# A nanobody against a putative replication termination protein from Jenstvirus jenst

An arginine on a helix of the target, a putative replication termination protein from Jenstvirus jenst, met the starting nanobody in two ways: it lay against a framework methionine and formed a salt bridge with an aspartate in CDR2, the second binding loop. Elsewhere, CDR3 paired backbone to backbone with a target strand. All structures here were modeled, and every outcome is a prediction drawn from them rather than a measurement.

Target sequence: MMKRNNRERNFLTKQRAFLKVYLITKIKKGRSYGLQLARELADEFIRDGFVPTSAEVYRSLDELVEQGIVSRHTQLQEGTEKKPIIIYKISDLHRADSYLQLVQQDLKRSQRLIEKALKDNFHK

Starting nanobody: QVQLQESGGGLVQAGSSLRLACAATGSIDSLEFMGWYRQAPGKQRGMVAIIADDDDIDYADSVKGRFTISRDNAKNTVYLQMNSLKPEDTATYYCHAVIEILLGGSKLAADYWGQGTQVTVSS

Computed backbone of the complex, before any changes:
């Protein structure tokens, strides 16, 4: 099997930033569990070939914690025989919103570039 | 209840190799991933390497090309082969495991840590 060359096309904001936007948004809306987040994203985007692995999701959550956007907690749940369940919450809403706004600008620019390429080079 | 047993740490000279092992026992049927973190004095605990149940692997940039994580599924053991060791690799190395728990139809994650094994690399 041939590997893709070292200069793979990156016409979106980096895949990690795209993933982080969805993670932040879902956590803001009350999702707390990394594996649940990973499953939801895979189900939503599998047709578009965006299927982040569990390792990528947890790495991205770790980075959001290091950036002060998300906080990671271990919670003992009664129904789990006190197993240490990982949960995530927004740590700083201002930092979260600032990060989302930054990536939004990048996504809008990428959208304009993609639309231009489709218009200029491909015709219905 | 997951127990993690670490081994393989020690004192070595720069340029040497060490192999860490971490055996997981207990309720491990839903093991999602295992990995290694390290903490040097005065530093935060940081990821070194992760291996998922589907063999997806991720490394910290500082160890890429020198460290290799691997798994023995029959023994539920992960290894960290550490080559070309540098004084900067001196740290307590912790095994980390994440398991999936089902509760009320929801998938949750629980994490477990080993007690740590010391790796010291002298000049």
């Amino acid at each position: 099997m041939m590997k893709r060359n070292n200069r793979e096309r990156n016409f979106l904001t980096k895949q990690r930033a795209f993933l982080k936007v969805y993670l932040i948004t879902k956590i803001k809306k009350g999702r707390s569990y990394g594996l649940q987040l990973a499953r939801e994203l895979a189900d939503e985007f599998i047709r578009d070939g965006f299927v982040p692995t569990s390792a990528e999701v947890y790495r991205s959550l770790d980075e959001l914690v290091e950036q002060g956007i998300v906080s990671r907690h271990t919670q003992l749940q009664e129904g789990t025989e006190k197993k240490p369940i990982i949960i995530y919450k927004i740590s700083d809403l201002h930092r979260a919103d600032s990060y989302l706004q930054l990536v939004q600008q990048d996504l809008k620019r990428s959208q304009r570039l993609i639309e231009k390429a489709l218009k200029d080079n491909f015709h219905k | 209840q997951v127990q993690l047993q670490e081994s393989g740490g020690g004192l070595v000279q720069a340029g040497s190799s060490l192999r860490l092992a971490c055996a997981a026992t207990g309720s491990i049927d839903s093991l999602e991933f295992m990995g290694w973190y390290r903490q040097a004095p005065g530093k935060q605990r940081g990821m070194v390497a992760i291996i998922a149940d589907d063999d997806d692997i991720d490394y910290a940039d500082s160890v890429k090309g020198r460290f290799t994580i691997s798994r023995d599924n029959a023994k539920n053991t992960v290894y960290l082969q550490m080559n070309s060791l540098k004084p900067e690799d001196t740290a307590t190395y912790y095994c980390h495991a994440v398991i999936e728990i089902l509760l009320g139809g929801s998938k949750l994650a629980a994490d477990y840590w080993g007690q740590g094994t010391q790796v010291t690399v002298s000049s």

Each trial was compared with the reference, the best design up to that point. Residues belong to the nanobody unless assigned to the target.

## CDR3 along the target strand

Trial 1 put proline in place of Lys107 and glycine in place of Ala109, and predicted affinity was higher. Lys107 had lain against target Arg39, positive beside positive, whereas proline touched target Leu35 and made a backbone hydrogen bond to target Gln36. Glycine lost alanine's contact with that leucine but kept the backbone bond to target Ile86. Relief of repulsion may have helped, although neither mutation was tested alone. Both were carried forward.

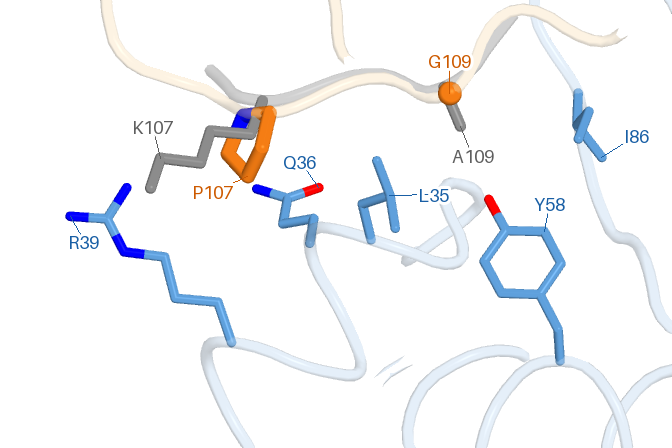
Proline in place of Lys107 and glycine in place of Ala109, with old side chains gray, new ones orange, and target residues including Leu35, Gln36, Arg39 and Ile86 blue. The close-ups each come from a single predicted structure, whose polar contacts are dashed; the discussion ignores those that don't recur across predictions.

## Side chains across the three loops

Trial 2, histidine in place of Asp56 and phenylalanine in place of Tyr112, was disfavored by the calculation. Position 56 transferred its hydrogen bond and packing from target Thr53 to target Glu56, while either ring at 112 rested on target Pro84. These contacts did not explain the decline.

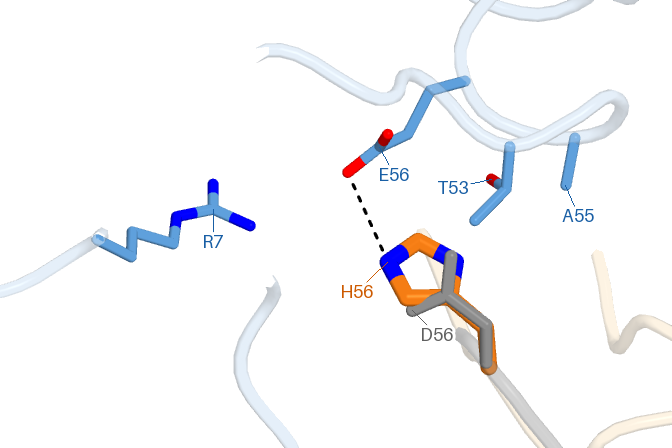
Histidine in place of Asp56, with target Thr53 and Glu56.

In trial 3, methionine in place of Glu32 left predicted affinity about the same. Both CDR1 side chains touched target Leu35. Val98 gained contact with target Ile86 as Ile50 lost target Ala55, and the reference stood.

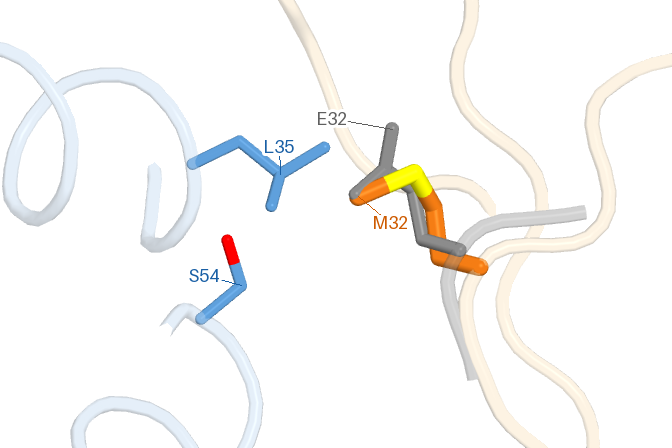
Methionine in place of Glu32, with target Leu35 and Ser54.

Methionine in place of Leu108, in trial 4, made little difference to the calculation. Like leucine, it lay against target Tyr33 and Ile85, suggesting that this patch accepted another flexible, nonpolar side chain of similar size.

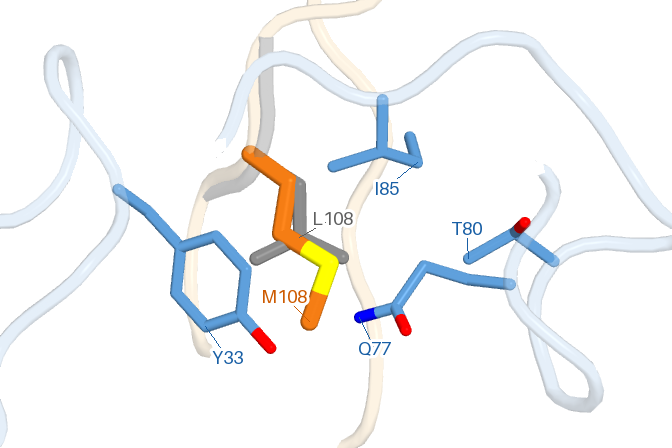
Methionine in place of Leu108, with target Tyr33 and Ile85.

Trial 5 combined leucine in place of Ala52 with histidine in place of Ile101, and predicted affinity was far lower. Ala52 had lacked a steady partner, while Ile101 had touched target Thr80, Lys83 and Ile85. The variant could not be placed reliably on the target, leaving the cause unresolved.

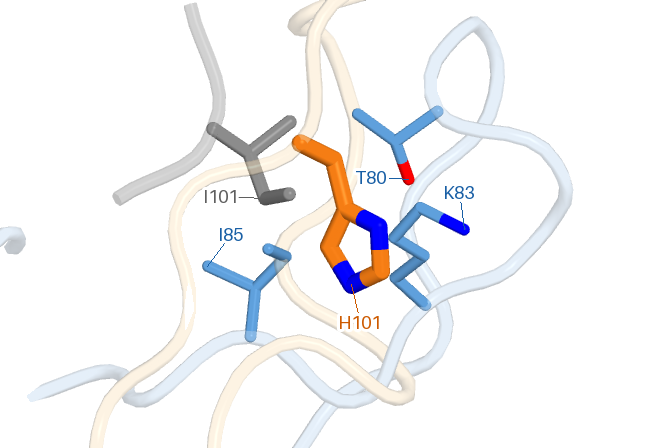
Histidine in place of Ile101, overlaid on the reference pose, with target Thr80, Lys83 and Ile85.

With isoleucine in place of Glu32 and valine in place of Ile101, trial 6 was favored by the calculation. Ile32 still met target Leu35, and Val101 kept its predecessor's partners. Val98 gained target Ile86, while Ile50 and Asp56 lost target Ala55 and Thr53, respectively. A nonpolar neighbor should suit leucine, but methionine at 32 had brought no gain, so removing the charge seemed an incomplete explanation. Both mutations entered the reference.

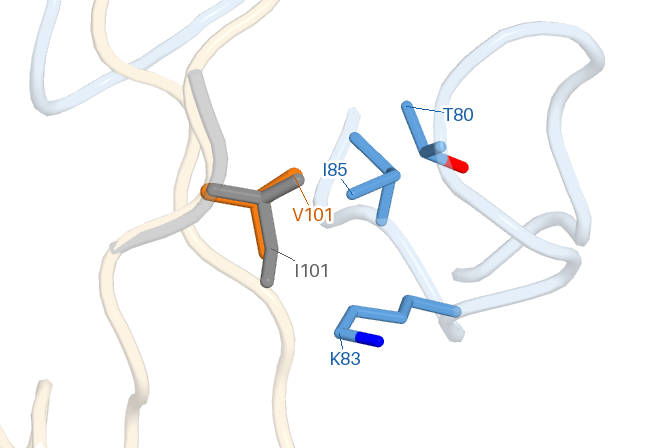
Valine in place of Ile101, with target Thr80, Lys83 and Ile85.

Trial 7 put isoleucine in place of Val101 and valine in place of Leu108, lowering predicted affinity. Position 101 lost target Thr80, and Gly105 lost a backbone hydrogen bond to target Arg39. Val108 still reached target Tyr33 and Ile85, perhaps less snugly, but either mutation could have been responsible.

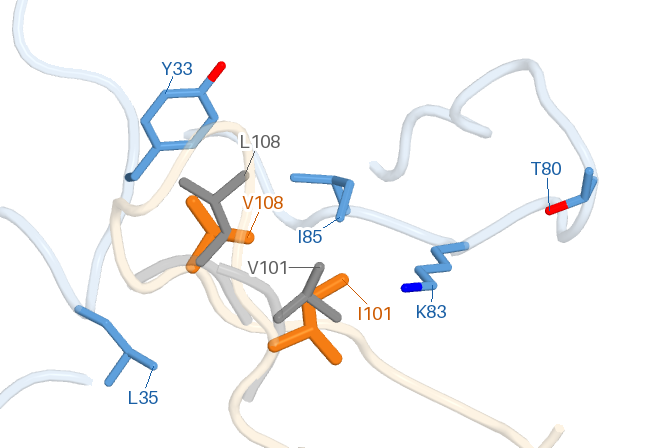
Isoleucine in place of Val101 and valine in place of Leu108, with target Tyr33, Thr80, Lys83 and Ile85.

Tyrosine in place of Ala52 left predicted affinity essentially level in trial 8. Where alanine had no steady contact, the ring reached target Ala55 and Arg59. The pose shifted, and Asp56 gained a salt bridge to that arginine, but Tyr37 lost its hydrogen bond to target Asp62 and Val101 lost some packing. Gains and losses may have canceled, and alanine stayed.

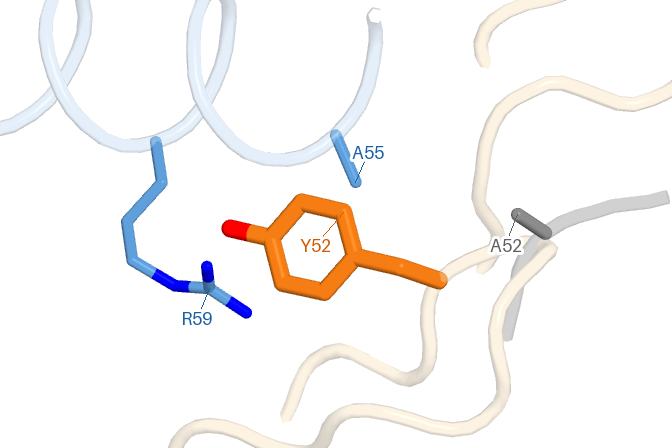
Tyrosine in place of Ala52, with target Ala55 and Arg59.

## CDR3 on the target sheet

Trial 9 tested glutamate in place of Asp111, and predicted affinity rose. Both acids formed a salt bridge with target Arg72, hydrogen-bonded to target Thr74 and the backbone of target Pro84, and touched target Ile86. Glutamate, one carbon longer, also packed against the threonine, and His96 gained a hydrogen bond to the arginine. The added reach apparently outweighed contacts lost at Val101 and Gly105. Glu111 was retained.

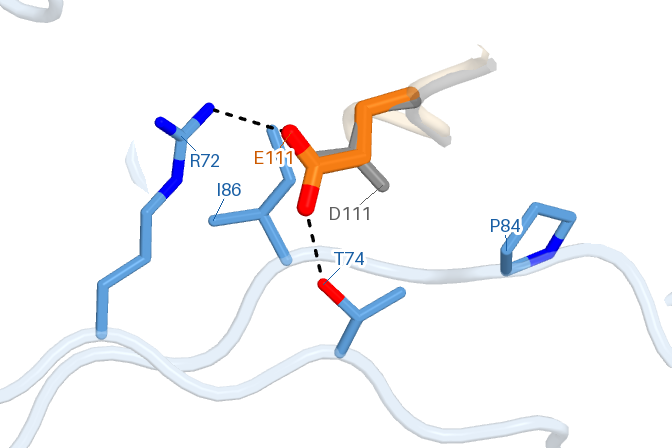
Glutamate in place of Asp111, with target Arg72, Thr74, Pro84 and Ile86.

Proline in place of Leu108, in trial 10, was strongly disfavored by the calculation. Contact with target Tyr33 and Ile85 persisted, so lost partners did not explain the result. Proline restricts the backbone and may have strained the adjoining strand pairing.

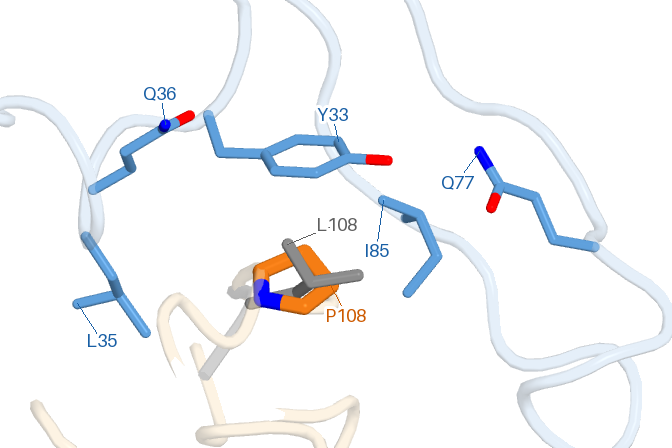
Proline in place of Leu108, with target Tyr33 and Ile85.

## Facing the target helix

Trial 11 placed leucine in place of both Phe33 and Asp58, with no appreciable change in predicted affinity. Leu33 preserved contact with target Ala55 and Tyr58. Leu58 exchanged the salt bridge to target Arg59 for packing against target Ala55, Glu56 and Arg59, possibly an even trade.

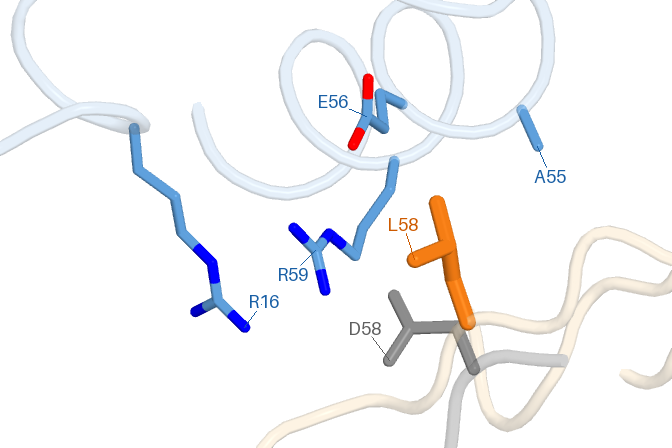
Leucine in place of Asp58, with target Ala55, Glu56 and Arg59.

In trial 12, arginine in place of Ile50 and asparagine in place of Asp58 were together neutral in the calculation. Ile50 had only grazed target Arg59, whereas Arg50 formed a salt bridge with target Asp62. Asn58 hydrogen-bonded to target Arg59, which lost its salt bridge and its contact with Met47. One charge pair seemingly replaced another, and the reference was unchanged.

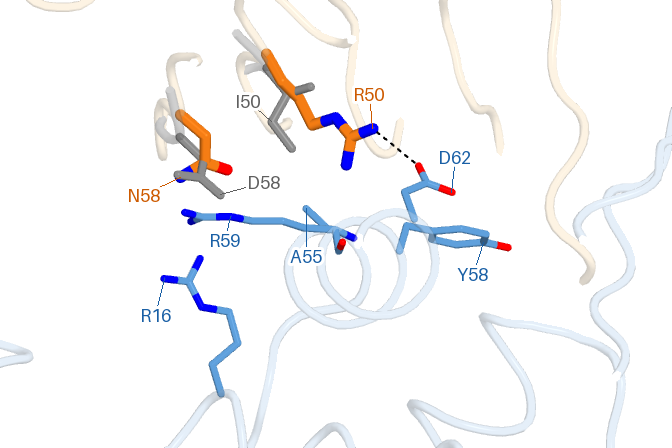
Arginine in place of Ile50 and asparagine in place of Asp58, with target Arg59 and Asp62.

## The base of CDR3 and the interface rim

Lysine in place of Asp54 and glycine in place of Val98 sharply lowered predicted affinity in trial 13. Asp54 had merely brushed target Thr53, but Val98 had rested against target Tyr58 and Ile86. Neither replacement made steady contact, the pose moved, and His96 lost its bond to target Arg72. Removing nonpolar bulk between helix and strand was a plausible cause, though not an isolated one.

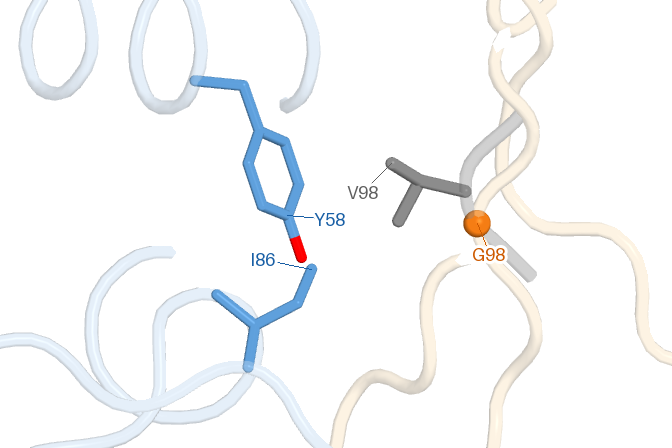
Glycine in place of Val98, with target Tyr58 and Ile86.

Trial 14, valine in place of Ala110 and aspartate in place of Glu111, gave much lower predicted affinity. Val110 kept target Pro84 and added target Lys83, but Tyr112 lost that proline. The packing on target Thr74 and the His96 bond gained in trial 9 disappeared. The shorter acid probably contributed, and valine may have crowded its neighbors.

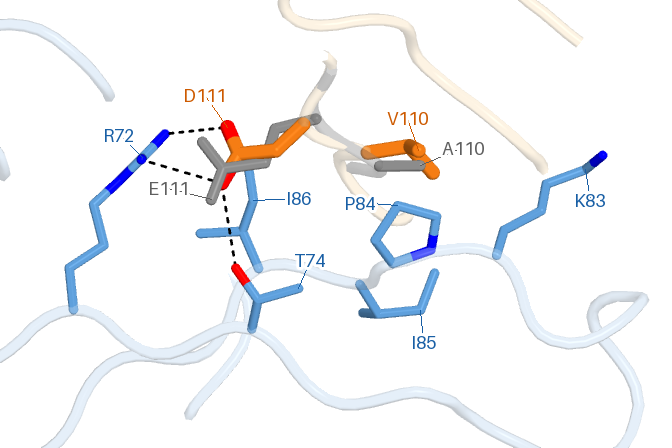
Valine in place of Ala110 and aspartate in place of Glu111, with target Arg72, Thr74, Lys83 and Pro84.

Proline in place of Val98 and methionine in place of Leu103 were heavily disfavored by the calculation in trial 15. No dependable arrangement of the complex emerged. Leu103 had scarcely reached target Gln77, so disruption of the packing or backbone at 98 seemed the likelier cause.

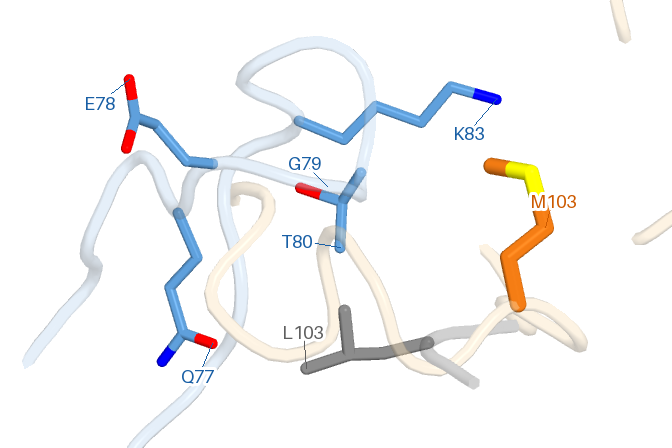
Methionine in place of Leu103, overlaid on the reference pose, with target Gln77, Gly79 and Thr80.

Trial 16 put glycine in place of Asp56 and isoleucine in place of Leu103, and predicted affinity held steady. Glycine made no stable contact and removed a negative charge near target Glu56, without evident benefit. Ile103 remained peripheral, skimming target Gln77, Lys83 and Ile85.

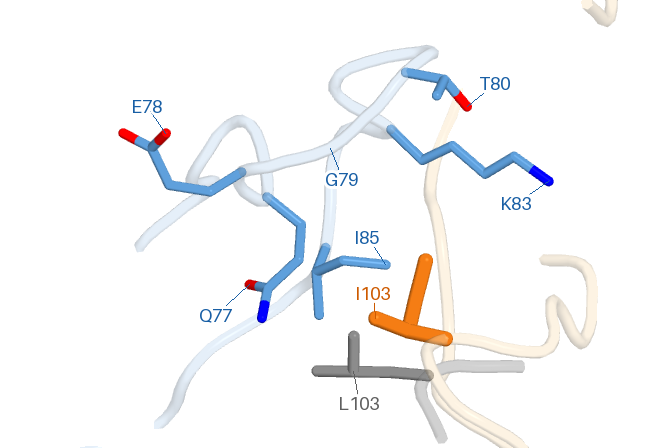
Isoleucine in place of Leu103, with target Gln77, Lys83 and Ile85.

With phenylalanine in place of Leu102 and glutamate in place of Leu103, trial 17 roughly matched the reference in predicted affinity. The leucines had made little or no contact. Glu103 settled against target Gly79 and Thr80, and Phe102 brushed them, suggesting that extra contact here counted for little.

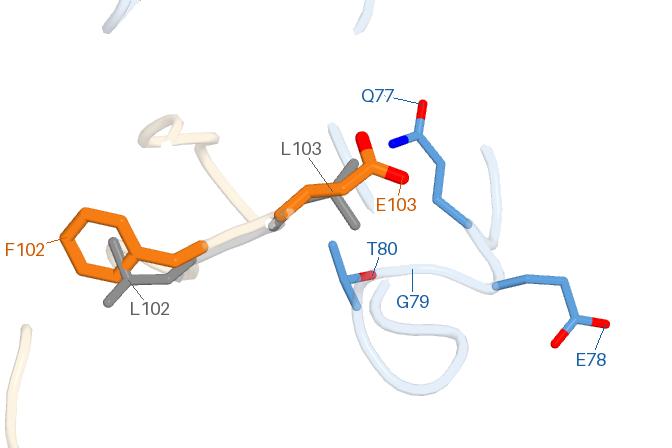
Phenylalanine in place of Leu102 and glutamate in place of Leu103, with target Gly79 and Thr80.

## The whole interface

The best design came from trial 9 and carried Ile32, Val101, Pro107, Gly109 and Glu111. Its predicted affinity was far higher than the starting nanobody's, and its interface was modeled with moderate confidence.

Final nanobody: QVQLQESGGGLVQAGSSLRLACAATGSIDSLIFMGWYRQAPGKQRGMVAIIADDDDIDYADSVKGRFTISRDNAKNTVYLQMNSLKPEDTATYYCHAVIEVLLGGSPLGAEYWGQGTQVTVSS

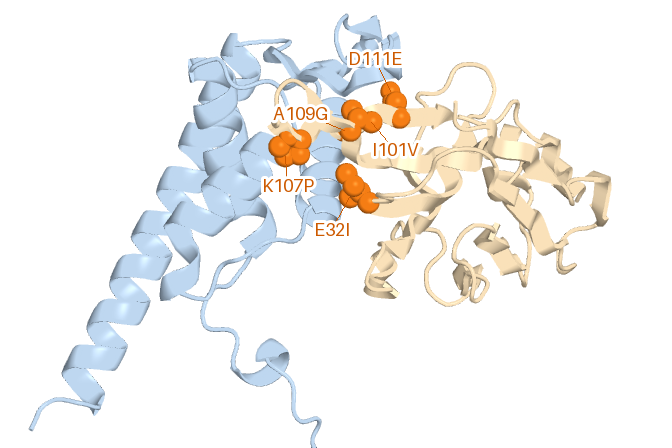
The final complex, with the target pale blue, the nanobody pale orange, and side chains that differ from the start as orange spheres.

The predictions favored a CDR3 whose backbone at 109 and 111 paired with the target strand, with glutamate at 111 reaching target Arg72 and Thr74. Nonpolar side chains completed the fit: valine at 98 against target Tyr58 and Ile86, and leucine or methionine at 108 against target Tyr33 and Ile85. Ile32 with Val101, and Pro107 with Gly109, were favored as pairs. Around target Arg59, salt bridges and packing appeared interchangeable.

The clearest thing to avoid was proline at 108. With less certainty, because the mutations came in pairs, the predictions also argued against glycine or proline at 98, histidine at 101 alongside leucine at 52, and a positive charge at 107 beside target Arg39.